Q: The target is a DUF3011 domain-containing protein from Streptomyces.

Target sequence: MVRRIATMALSAAAALPLFVMGPAARAAEQAPPPQLLSCSTSTDGWTGRADCTNNSSQVVAFRAVVVCGFWPDAYGAWVTLNPGGAGWSSATCGGGTGVGSVSWEEG

Starting minibinder sequence: MLTLKTSDGTYTLERLSDGRFELTFTNDKGVAGASFIREEDGDYYLDHARDPELQRELREMFARRAQ

All structures and outcomes here are predictions, with no measurements behind them.

In the first round, how does G42I compare with the starting binder?

A: It probably outperforms it by a wide margin, and is carried forward. Binder position 42, in the first helix, has no steady target contact as glycine or isoleucine, but binder Ser35 gains a hydrogen bond to the backbone of target Thr80. Replacing a flexible glycine may steady the helix and help indirectly.

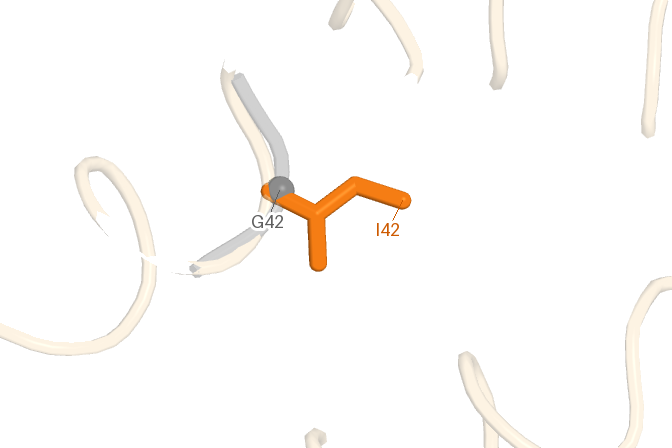
G42I is shown with the old residue gray and the new one orange; target residues, blue in close-ups, are too distant to be drawn here. The close-ups each come from a single predicted structure, whose polar contacts are dashed; only those that persist from model to model count as bonds in the text.

Q: What do S35A and D41I together mean for binding?

A: Greatly reduced binding is predicted, so both are dropped. The binder's Ser35 hydroxyl bonded to target Thr80, and its Asp41 backbone to target Asn82. Alanine lacks that hydroxyl, but the variant cannot be placed reliably, and neither change can be singled out.

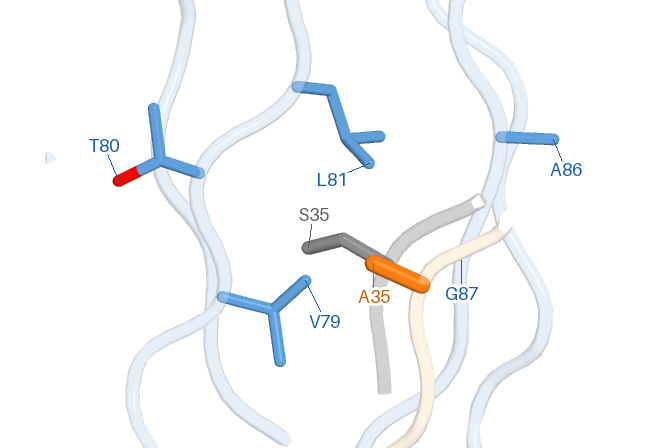
S35A is overlaid on the earlier pose, beside target Val79, Thr80 and Leu81.

Q: Is F36I with Y45F enhancing, neutral or detrimental?

A: Detrimental, by prediction, and neither is kept. Binder Ile36 retains the backbone bond and packing with target Ala86, but loses the ring's contacts with Gly87 and Trp88. Binder Phe45 still meets target Thr80 but no longer Asn82. Either change could be responsible.

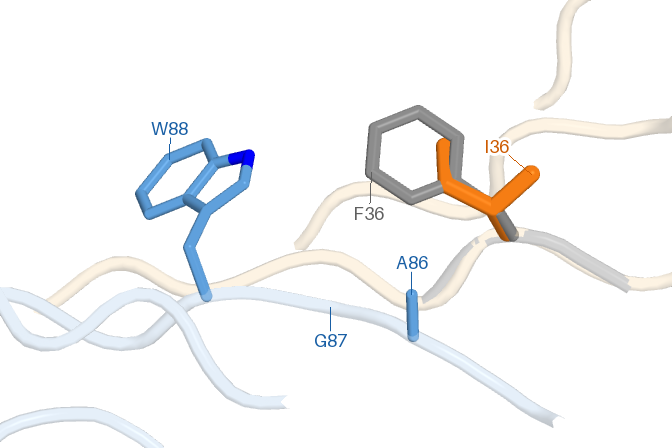
F36I is shown with target Ala86, Gly87 and Trp88.

Q: Does G33A with S35D raise, lower or preserve binding?

A: It is expected to lower it sharply, so the pair is set aside. Binder Gly33 lay lightly against target Ala77, Val79, Trp88 and Ser89, and no dependable pose remains. A methyl group may crowd that spot, while aspartate at binder position 35 brings a charge near the target backbone.

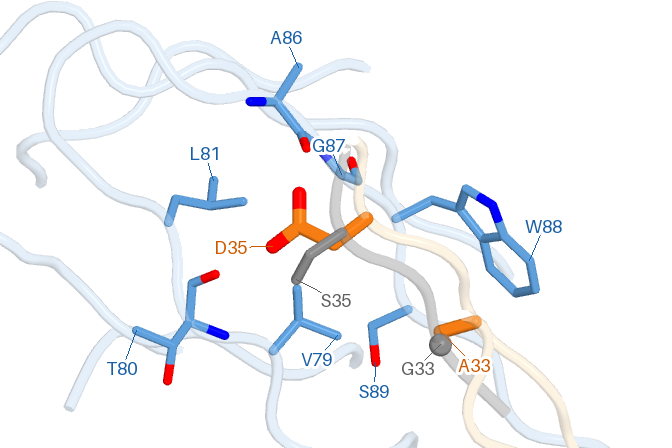
S35D and G33A are overlaid on the earlier pose, near target Val79, Thr80, Trp88 and Ser89.

Q: Suppose I claim that G33V with D41T beats the best design so far. Do you agree?

A: I disagree; it is predicted to bind far worse and is discarded. Its placement is uncertain, as is the fate of the bond from binder position 41 to target Asn82. Valine may not fit where binder Gly33 sat, though this change again has a companion.

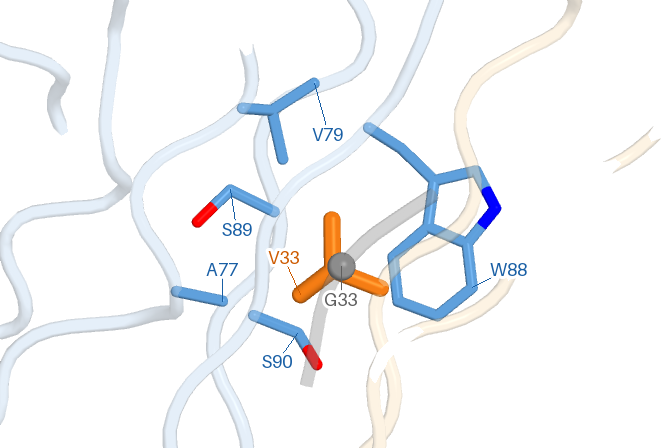
G33V is overlaid on the earlier pose, among target Ala77, Val79, Trp88 and Ser89.

Q: How does A32I with D41F compare with the best design so far?

A: It probably falls far short, and neither change stays. Binder Ala32, in the fourth strand, made backbone hydrogen bonds with target Ala77 and Ser90 and rested against Trp88. The variant has no trustworthy pose to show whether the trouble lies there or in replacing binder Asp41.

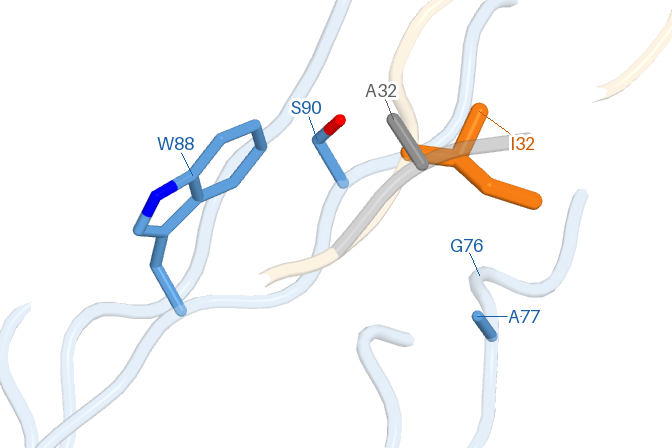
A32I is shown with target Gly76, Ala77, Trp88 and Ser90.

Q: What is the consequence of V31F with S35F?

A: Much weaker predicted binding, so both are left behind. Binder Val31 fitted against target Gly76 and Ala77, and binder Ser35 bonded to target Thr80. No clear arrangement replaces those contacts. Two large rings may keep the strand from lying close to the target.

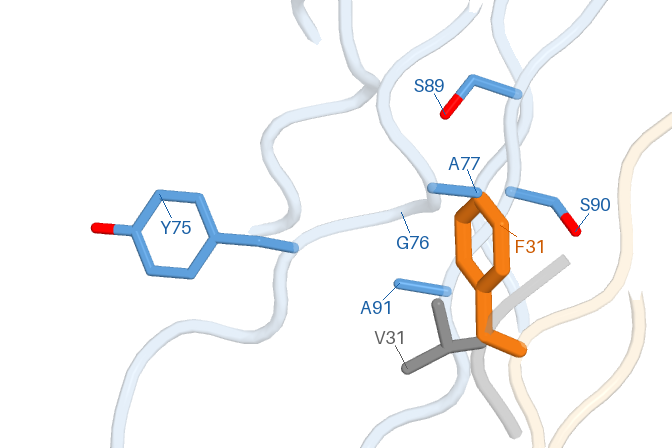
V31F is overlaid on the earlier pose, near target Tyr75, Gly76 and Ala77.

Q: How would you classify A34P with Q55A?

A: As strongly detrimental in the prediction, and it is not adopted. Binder Ala34 paired its backbone with target Trp88, whereas binder Gln55, in the second helix, had no steady contact. Proline lacks an amide hydrogen and suits strands poorly, making it the likelier reason that no reliable pose emerges.

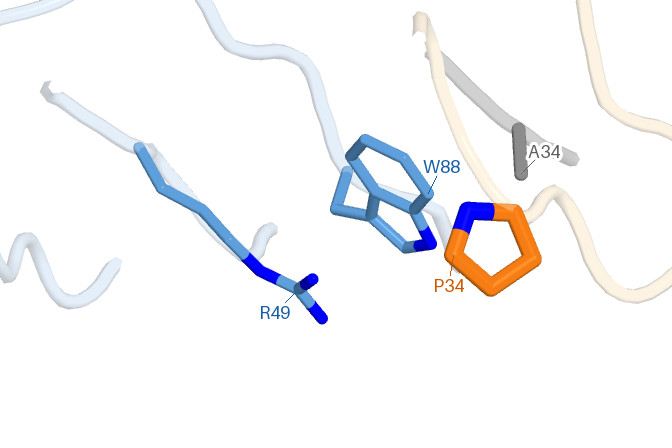
A34P is overlaid on the earlier pose, with target Arg49 and Trp88.

Q: Do A32E and A34D raise, lower or preserve binding?

A: They lower predicted binding greatly, leaving G42I the only change retained so far. Both binder alanines made backbone bonds to the target and lay against its Trp88. The variant finds no convincing placement, perhaps because carboxylates are costly to shield from water beside that ring.

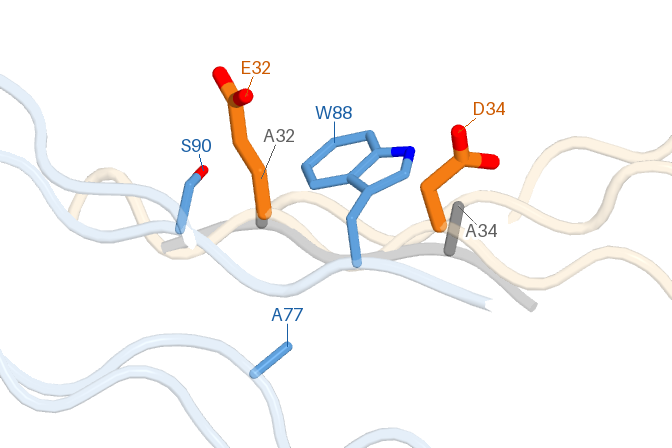
A32E and A34D are overlaid on the earlier pose, with target Ala77, Trp88 and Ser90.

Q: My claim is that D47A with A49L binds better than the best design so far. Agree or disagree?

A: Agree, it is predicted to bind better, and both changes are kept. Neither binder position had a steady target contact. Ala47, in the first helix, still has none, while Leu49, in the following loop, just grazes target Thr80. Binder Tyr44 loses its contact with target Asn82. These contacts do not explain the gain.

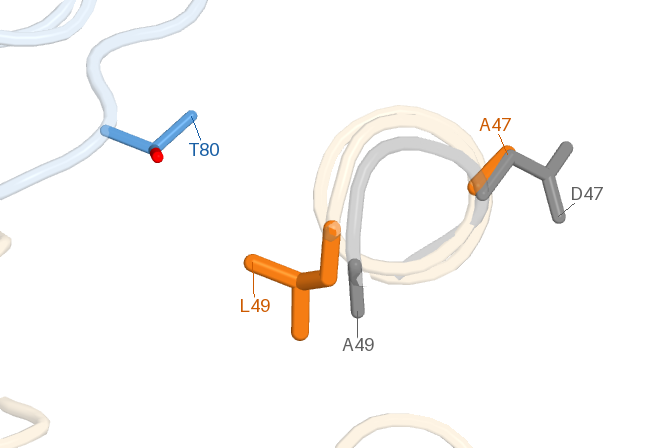
A49L and D47A are shown with target Thr80.

Q: How does V31Y fare against this new best design?

A: It probably underperforms it badly, so the binder keeps Val31. Valine sat against target Gly76 and Ala77, whereas tyrosine meets Ala86, Gly87 and Trp88 in a shifted pose. Binder Gly30 also loses its backbone bond with target Thr92. The ring seems too large for the original site.

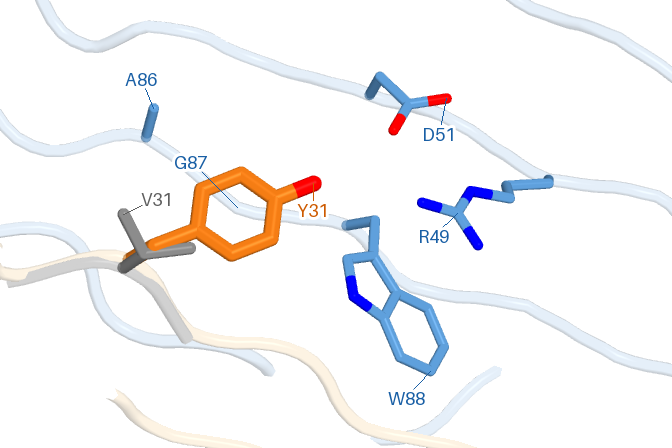
V31Y is shown with the old binder overlaid on the new pose, near target Ala86, Gly87 and Trp88.

Q: Can you sum up the effect of A32F?

A: Reduced binding is predicted, and Ala32 stays. Binder Phe32 preserves the backbone bonds with target Ala77 and Ser90 and the packing against Trp88, but binder Ser35 loses its bond to target Thr80. The bulkier side chain may subtly disturb how the strand sits.

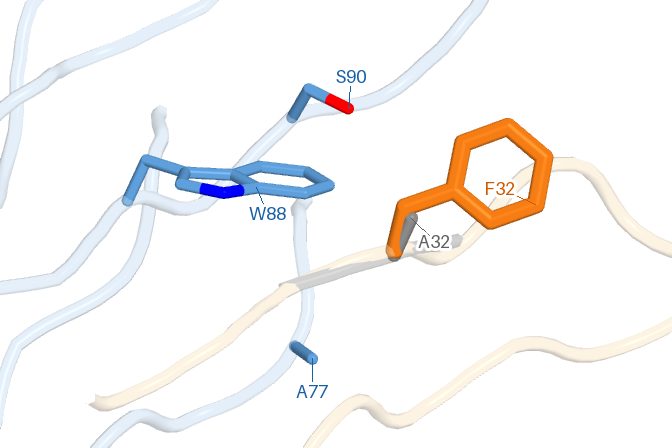
A32F is shown with target Ala77, Trp88 and Ser90.

Q: Is H48S enhancing, neutral or detrimental?

A: About neutral, as modelled, so the binder retains His48. Serine at this helix position touches target Val59 as histidine did, and binder Tyr44 regains contact with target Asn82. The histidine ring appears dispensable here.

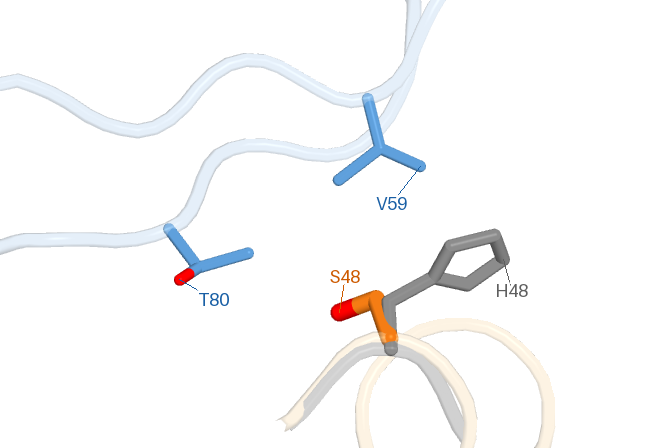
H48S is shown with target Val59 and Thr80.

Q: Does A34H raise, lower or preserve binding?

A: It lowers computed binding steeply and is rejected. Binder Ala34 both bonded to and packed against target Trp88, and histidine alone is enough to leave the pose uncertain. There may be too little room for a ring while the backbones stay paired.

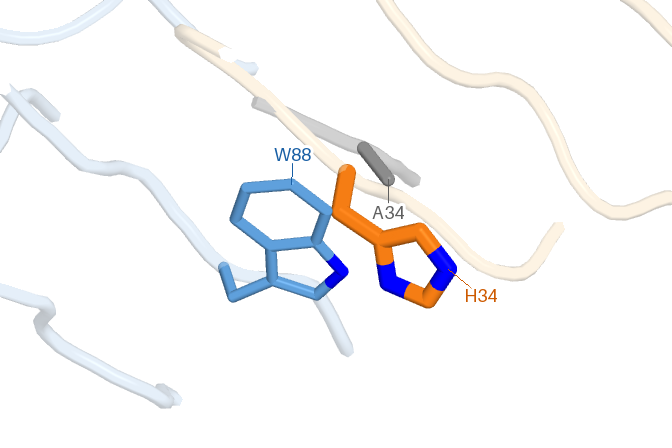
A34H is overlaid on the earlier pose, beside target Trp88.

Q: Would you agree that K29R with A34S improves on the best design so far?

A: No, it is predicted to be about equal, and neither is carried forward. Binder Arg29, in a loop, only brushes target Thr92, as lysine did. Binder Ser34 keeps alanine's backbone bond and packing with target Trp88, suggesting that a small polar side chain fits.

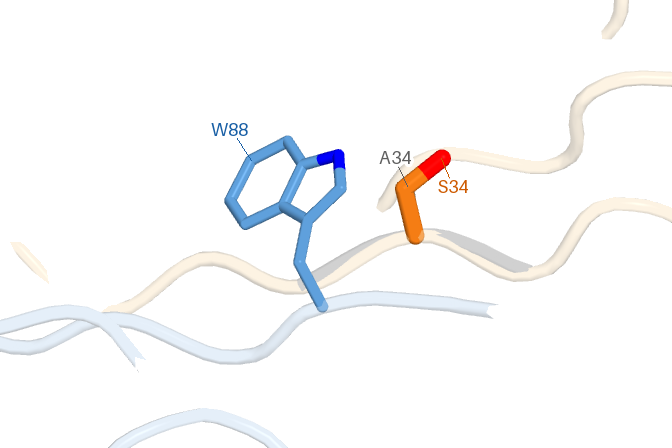
A34S is shown with target Trp88.

Q: How does F36V with L54W measure up to the best design so far?

A: It probably outperforms it, and both changes are adopted. Binder Val36 keeps the backbone bond with target Ala86 but gives up packing against Ala86, Gly87 and Trp88. Binder loop position 54 has no steady target contact before or after.

Elsewhere, binder Ser35 loses its bond to target Thr80, while binder Arg50 gains a backbone hydrogen bond to that residue and settles against target Ala61 and Trp78. This new loop contact may outweigh the losses, though neither change can be credited alone.

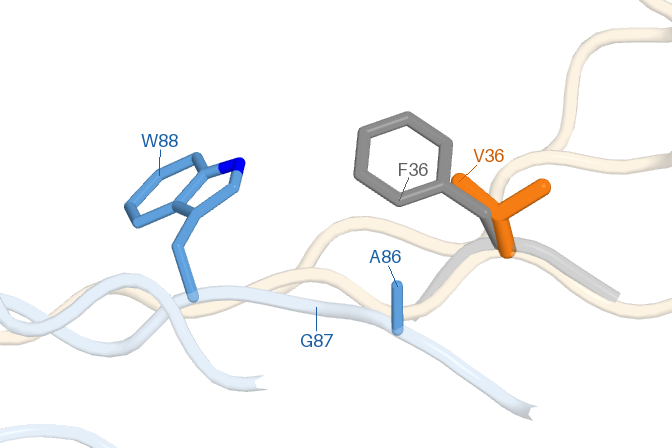
F36V is shown with target Ala86, Gly87 and Trp88.

Q: What happens to binding with A34E and Y45R?

A: It is predicted to fall greatly, so neither is kept. Binder Ala34 lay against target Trp88, and binder Tyr45 against target Thr80 and Asn82; now no pose is dependable. Glutamate fits the pattern of larger or charged residues faring poorly at position 34, but arginine may contribute.

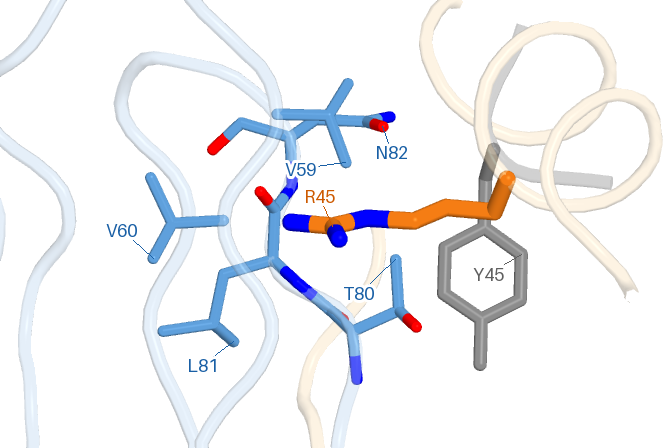
Y45R is overlaid on the earlier pose, near target Val59, Thr80 and Asn82.

Q: Which design ranks highest overall?

A: The one carrying G42I, D47A, A49L, F36V and L54W. It is predicted to bind far better than the start, with a confidently modelled interface.

Its sequence: MLTLKTSDGTYTLERLSDGRFELTFTNDKGVAGASVIREEDIDYYLAHLRDPEWQRELREMFARRAQ

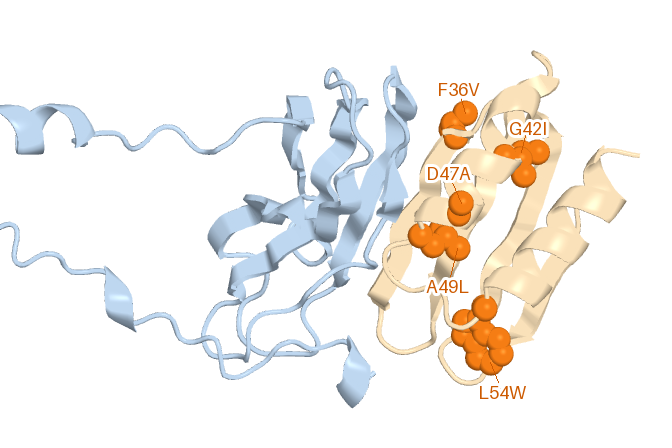
The final complex is shown with the target pale blue, the binder pale orange and side chains that differ from the start as orange spheres.

Q: What does this target want from a binder?

A: The predictions favor a strand that pairs closely with the target's backbone: binder Gly30 with target Thr92, Ala32 with Ala77 and Ser90, Ala34 with Trp88, and Val36 with Ala86. Compact side chains suit that binder strand, with valine at 31, alanine at 32, alanine or serine at 34, and probably glycine at 33. Position 36 need not be aromatic, at least alongside Trp54.

They also favor a second patch, where binder Tyr44 and His48 meet target Val59, Tyr45 covers target Thr80 and Asn82, and Arg50 reaches target Ala61, Trp78 and Thr80. Serine serves about as well at binder position 48, and isoleucine is much preferred to glycine at 42 despite making no steady contact.

They disfavor aromatic rings at binder positions 31, 32 and 34, and probably proline at 34 or negative charge beside target Trp88. Binder Ser35 and Asp41 are safest left alone, although their replacements only appear alongside other changes.